The target is a GNAT-family acetyltransferase from Bifidobacterium tsurumiense. Its binding site combines a helix rich in acidic residues with neighbouring strands and loops that offer aromatic and aliphatic side chains.

Target sequence: MKLLHTERLTLRPWREDDAPTLFALGSEPSIGLNAGWSPIRDIENARDVIESVLSNDFTYAMTLRESDELVGCIALKPVAESVLSLVHKGQIAGLETDELDNLDQTREIGYWLGVPYQGRGLMQEAAEAILRYAFEGLSAPGVWALHEASNRKSERVMEKLGMDGVGMLSHVHMSLLPGEVFWDEHVHFIGRSRWMKNNRIS

The starting design is an 80-residue minibinder: SEEREEARERLREQMKEAFEALEDGDRKEARRIVKKALKELLEEGFEDLAENVRLQFFWFFGPNDELDEENLDEDDEDLF

Here is the predicted structure of the unmutated complex.
Amino acid sequence: MKLLHTERLTLRPWREDDAPTLFALGSEPSIGLNAGWSPIRDIENARDVIESVLSNDFTYAMTLRESDELVGCIALKPVAESVLSLVHKGQIAGLETDELDNLDQTREIGYWLGVPYQGRGLMQEAAEAILRYAFEGLSAPGVWALHEASNRKSERVMEKLGMDGVGMLSHVHMSLLPGEVFWDEHVHFIGRSRWMKNNRIS
Amino acid sequence: SEEREEARERLREQMKEAFEALEDGDRKEARRIVKKALKELLEEGFEDLAENVRLQFFWFFGPNDELDEENLDEDDEDLF
Repeated sequence: MKLLHTERLTLRPWREDDAPTLFALGSEPSIGLNAGWSPIRDIENARDVIESVLSNDFTYAMTLRESDELVGCIALKPVAESVLSLVHKGQIAGLETDELDNLDQTREIGYWLGVPYQGRGLMQEAAEAILRYAFEGLSAPGVWALHEASNRKSERVMEKLGMDGVGMLSHVHMSLLPGEVFWDEHVHFIGRSRWMKNNRIS
Repeated sequence: SEEREEARERLREQMKEAFEALEDGDRKEARRIVKKALKELLEEGFEDLAENVRLQFFWFFGPNDELDEENLDEDDEDLF
């Protein structure tokens, strides 16, 4: 797994000793509930989550370069099955032929940022580095991002990244949340060709 | 307990195998491994570990009802 660096961040593998900070940040209800999962319950739960969920080749811990302080999570993961289903049903617009022919090579960004670190442009900085890695490092044909339909912070991040709204998942059952929670998710996408045009400045 | 620690170690190995399957593009195999892990943990009564498996499935496959207990015994043939 390759380390990625930005002006203010290092994106690195998750470590077992991140668990106390994962608990401190991830126990805040707004973090998990807005992303579709329940808050981290305690440090032992955080250790289990690091080991079983976050320890893979496409999930990064976000840390501040100067202090090594953990601030969040960003991943460049395999595209969700539900997104592939939308494409196969003809419910996604604006993809090019090579993108459609190589859907299984597309990636999906997932992320969260600890509440104390929000509002500083850190998520956009991390996401830009992840897009660059996806297109330049992995030669991905495209990158997806999803968010709950009313999440305006995520909507603005997608817009600034140049990721167009291309579809919607309706009435998604959020099975990890307590109760009977259903929401709509906006589906955003940027293809390699569009990304290369946006970043061709030399 | 020793039984819980043994289940935790088994889960770690199963999630490693599922990650490798996903990296190889074998989504059907990855899904099969995760469903098997969840079924075993629920039968053994390790609900806290089962919760993490559900989070893993959500993380890689998105939200769906596929991991409800009534669906765990279904074959994954032709689901893609």

Every structure and binding outcome here is computed, and none is measured. At the start, arginines on the binder's first helix pair with target D48 and E51, while its third helix lays L55, F58, W59 and F60 against largely nonpolar surfaces. Each variant is made from the best design so far, the incumbent, and compared with it.

The first edit is F58→H, in the binder's third helix, where the phenylalanine rests against target M174 and L176. This variant gains predicted affinity and becomes the incumbent. Histidine keeps the L176 contact and hydrogen-bonds to the backbone of target A35, while binder L22 and E23 meet target F58. A ring with a polar edge probably suits this mix of greasy side chains and available backbone.

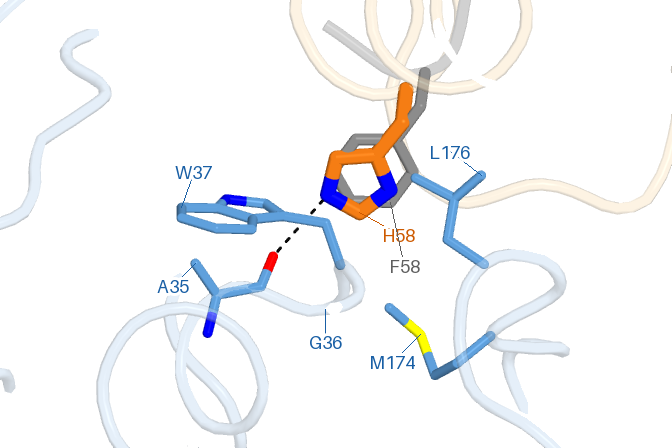
F58→H near target A35, M174 and L176, with the old side chain gray, the new one orange and target residues blue. Each close-up shows one of several predicted models, with close polar atoms joined by dashes; only those that persist from model to model count as bonds in the text.

N52→T changes a third-helix asparagine that only grazes the target helix from N45 to V53. Predicted binding is much higher, and the edit is carried forward. Threonine settles against target D48, and elsewhere binder R27 and D65 gain hydrogen bonds to the target. The compact, branched side chain may let the two helices seat better.

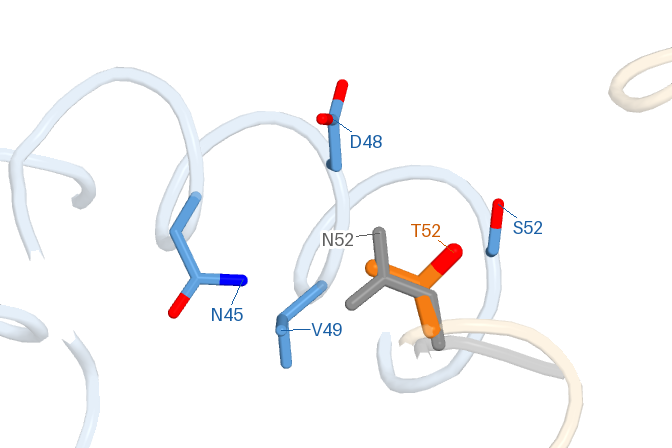
N52→T beside target N45, D48, V49 and S52.

F60→M replaces a third-helix ring lying against target N56, F58 and K77. With methionine in place, the binder is predicted to underperform the incumbent. The new side chain finds no stable contact, suggesting that a flexible hydrophobic chain cannot stand in for a broad, rigid ring.

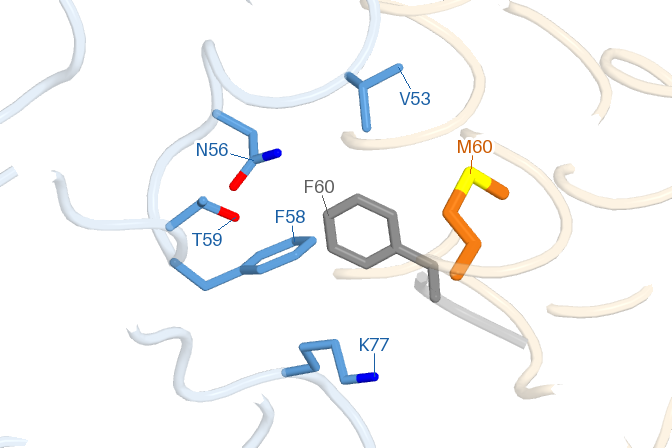
F60→M with target N56, F58 and K77.

D48→G removes the binder's third-helix aspartate, which forms a salt bridge with target R41. The variant roughly keeps its predicted affinity, so the incumbent stays. Glycine hardly reaches R41, but binder E51 also pairs with that arginine and may be enough.

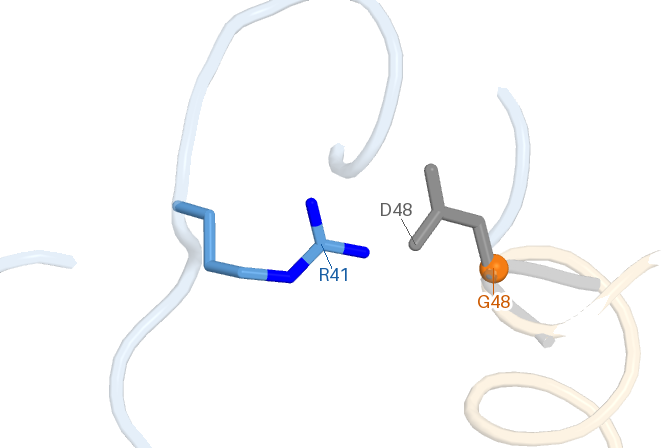
Binder D48→G opposite target R41.

Q56→F puts a ring where a third-helix glutamine leans on target V53. Modelled binding is steady. Phenylalanine meets the same valine, so its extra hydrophobic surface apparently finds little more to cover.

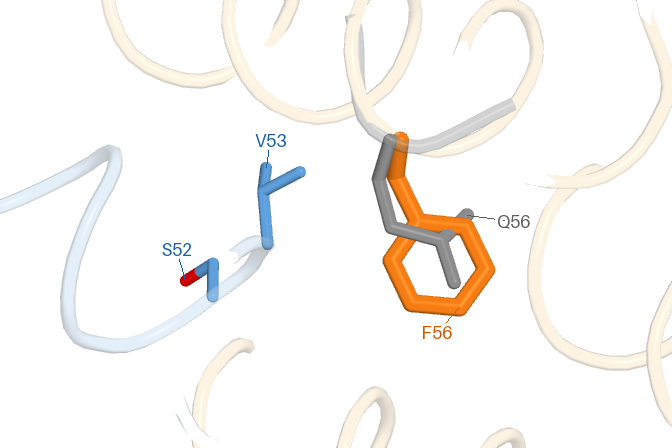
Q56→F beside target S52 and V53.

R12→K alters a first-helix arginine that lies against target E51 and forms a salt bridge with it. With lysine, the binder is expected to roughly match the incumbent. Only a faint contact with E51 remains, perhaps tolerated because binder R8 also pairs with that glutamate.

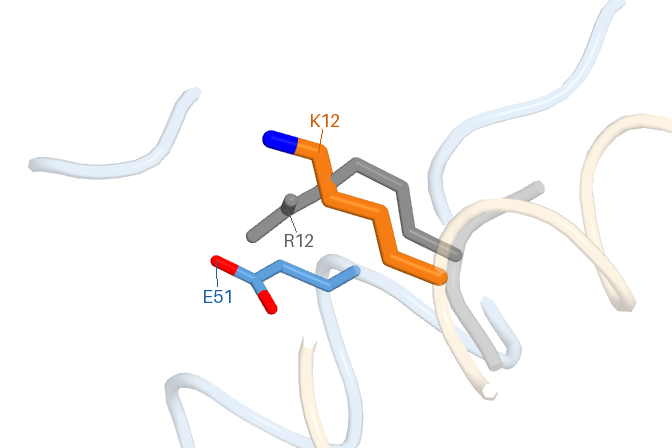
R12→K opposite target E51.

E23→Q neutralizes a first-helix glutamate that touches target F58 and the like-charged D57. The variant holds about the same computed affinity. Glutamine keeps both contacts and adds a hydrogen bond to D57, which suggests that the apparent repulsion costs little.

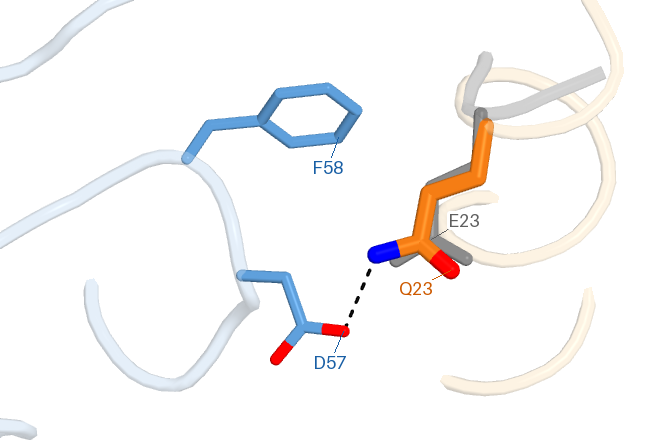
E23→Q with target D57 and F58.

R54→A shortens a third-helix arginine that only brushes target L176. Predicted binding is much lower. Alanine brushes L176 too, so the local contacts do not explain the drop. Binder R12, L22 and R27 all lose interactions with the target, hinting that the arginine supports the binder's shape or orientation.

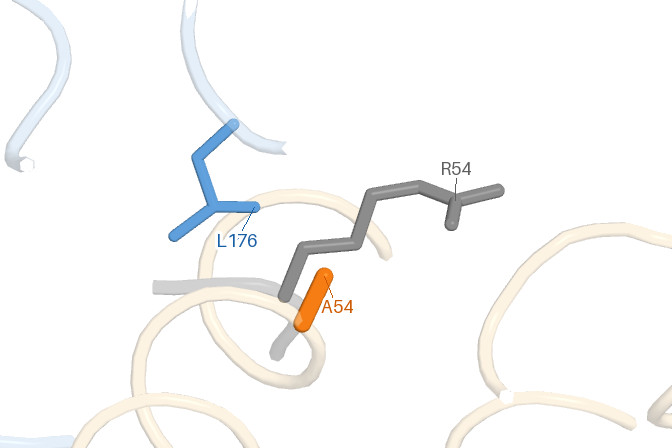
R54→A near target L176.

D65→H changes a binder loop residue that rests on target H173 and hydrogen-bonds to it. With this edit, the binder is predicted to be about level with the incumbent. Histidine makes no lasting contact, so this link seems dispensable.

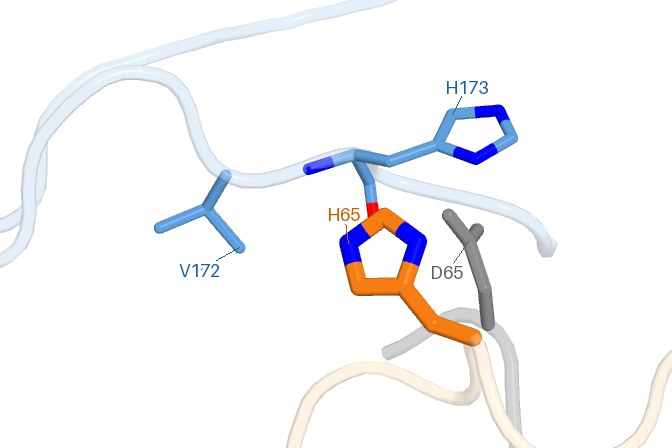
D65→H near target V172 and H173.

F60→Q returns to the binder ring that meets target N56, F58 and K77. The variant loses predicted affinity, and glutamine retains only the F58 contact. As both a polar and a nonpolar flexible chain fall short, the ring's size and shape probably matter.

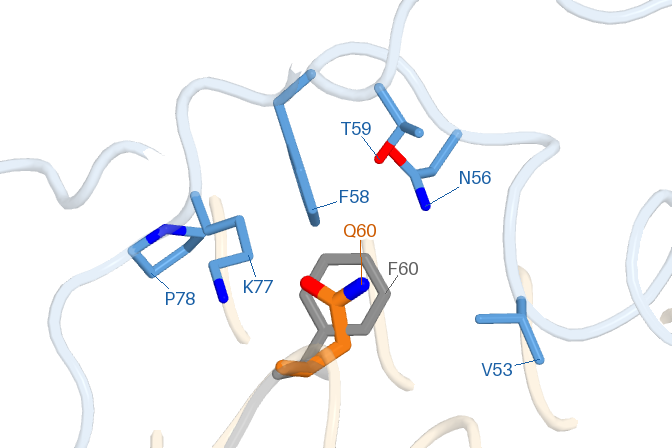
F60→Q with target N56, F58, K77 and P78.

T52→Q lengthens the binder side chain seated against target D48. Computed binding is far lower. Glutamine touches target D48 and V49 and hydrogen-bonds to S52, but binder R4, M15 and L22 lose contacts. The longer chain may shift the first helix away from its partners, a reminder that local gains can come at a greater cost elsewhere.

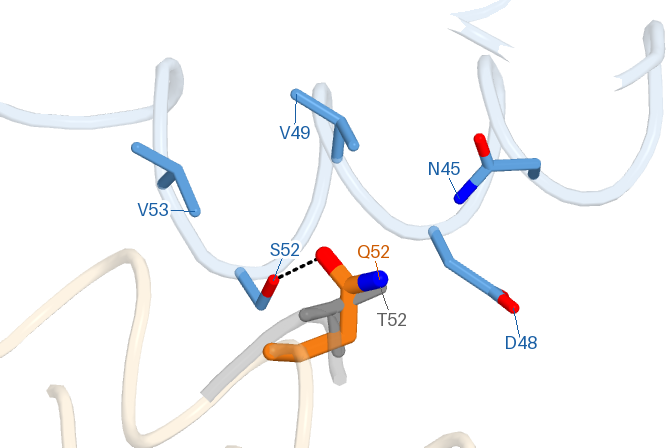
T52→Q beside target D48, V49 and S52.

L79→A trims a leucine in the binder's tail that lies against target E81. With alanine there, modelled binding roughly matches the incumbent's. The contact disappears, and it probably contributes little, as is common for a leucine beside a charged side chain.

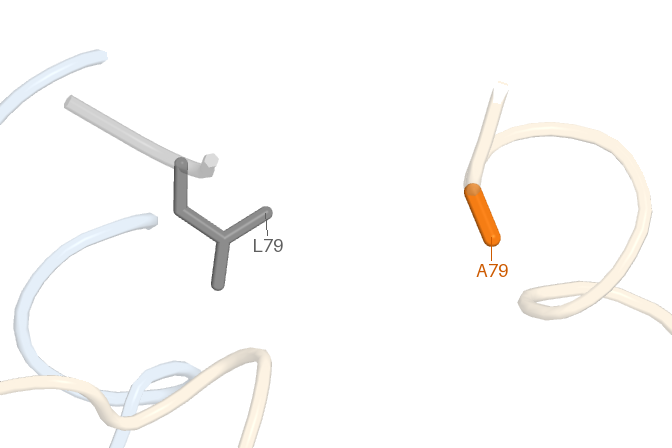
L79→A, with the old binder laid onto the new pose and no target residue close enough to draw.

E23→M makes the binder position beside target D57 and F58 nonpolar. The variant gives up predicted affinity. Methionine leaves both partners and only skims target R107, while binder L22 loses target F58. Since glutamine is tolerated, a polar tip seems to count for more than charge.

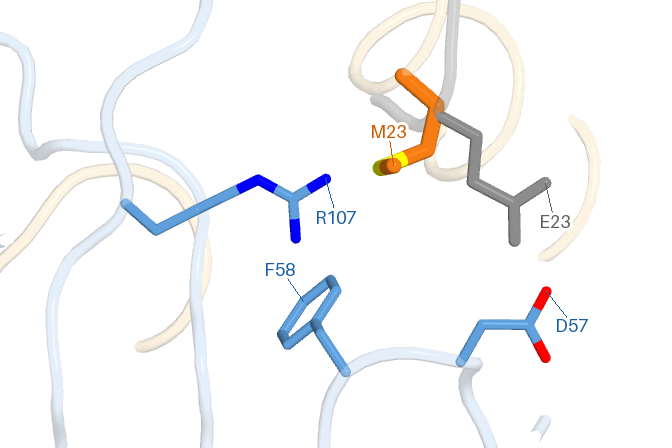
E23→M with target D57, F58 and R107.

F61→L reduces a third-helix residue in marginal contact with target A80. Binding is predicted to be lower. Leucine stays at the fringe, near target A80 and E81, while binder L22, R27 and W59 lose contacts. The ring may act indirectly, by holding those residues in position.

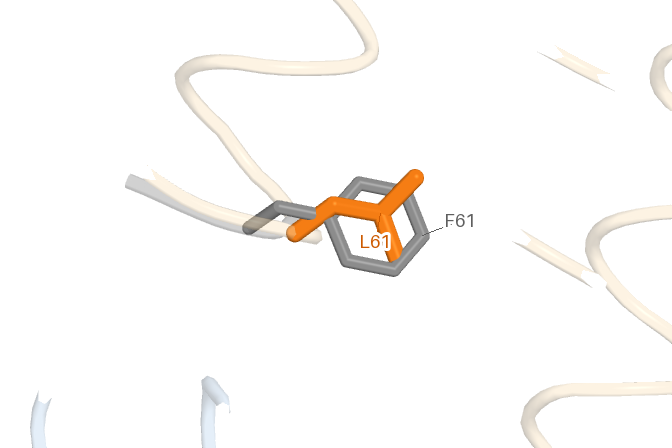
F61→L, with no target residue close enough to draw.

L11→F enlarges a first-helix leucine that scarcely reaches target S52. With phenylalanine, the binder is expected to bind less well than the incumbent. The ring makes fuller contact with S52, but binder R4, W59 and F60 lose interactions, so the added bulk may disturb the wider fit.

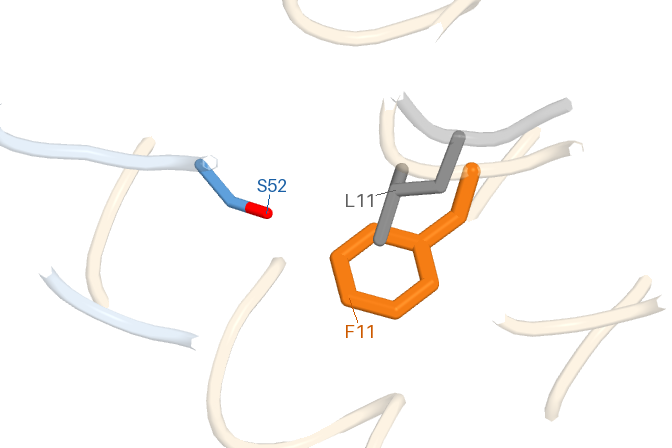
L11→F beside target S52.

D48→N takes the charge from the binder aspartate paired with target R41. The variant's predicted affinity is about unchanged, and the edit is not kept. Like glycine, asparagine makes only a glancing contact with R41, again suggesting that this salt bridge is optional.

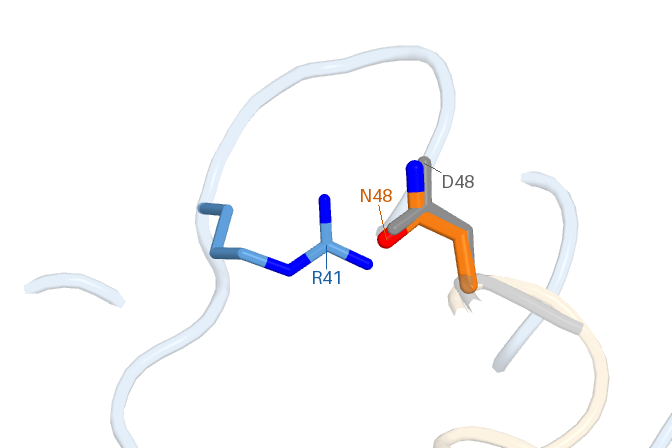
Binder D48→N opposite target R41.

The best design carries F58→H and N52→T. It is predicted to bind far better than the starting design, with a confidently modelled interface.

Final sequence: SEEREEARERLREQMKEAFEALEDGDRKEARRIVKKALKELLEEGFEDLAETVRLQFHWFFGPNDELDEENLDEDDEDLF

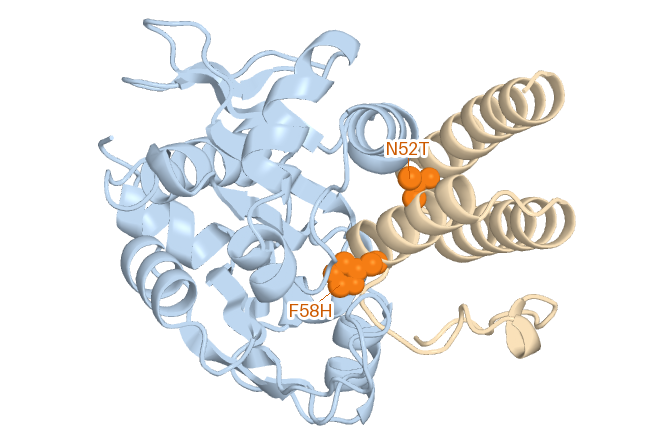
The final complex, with the target pale blue, the binder pale orange and the side chains from F58→H and N52→T as orange spheres.

Against this target, the predictions favor an interface built around the binder's third helix. Position 52 does best with a compact threonine against the target's acidic helix, position 58 with a histidine that reaches the backbone of target A35, and position 60 with a phenylalanine across target N56, F58 and K77. Binder L55 and W59 make broad contacts, though no edit tests them. On the first helix, arginines face the target's acids, and position 23 suits glutamate or glutamine.

The predictions also favor keeping binder R54 and F61, despite their slight direct contacts. They disfavor amide side chains at binder position 52, flexible replacements at 60, methionine at 23 and a bulky ring at 11. Binder positions 12, 48, 56, 65 and 79 tolerate the edits tried, with no clear gain in predicted binding.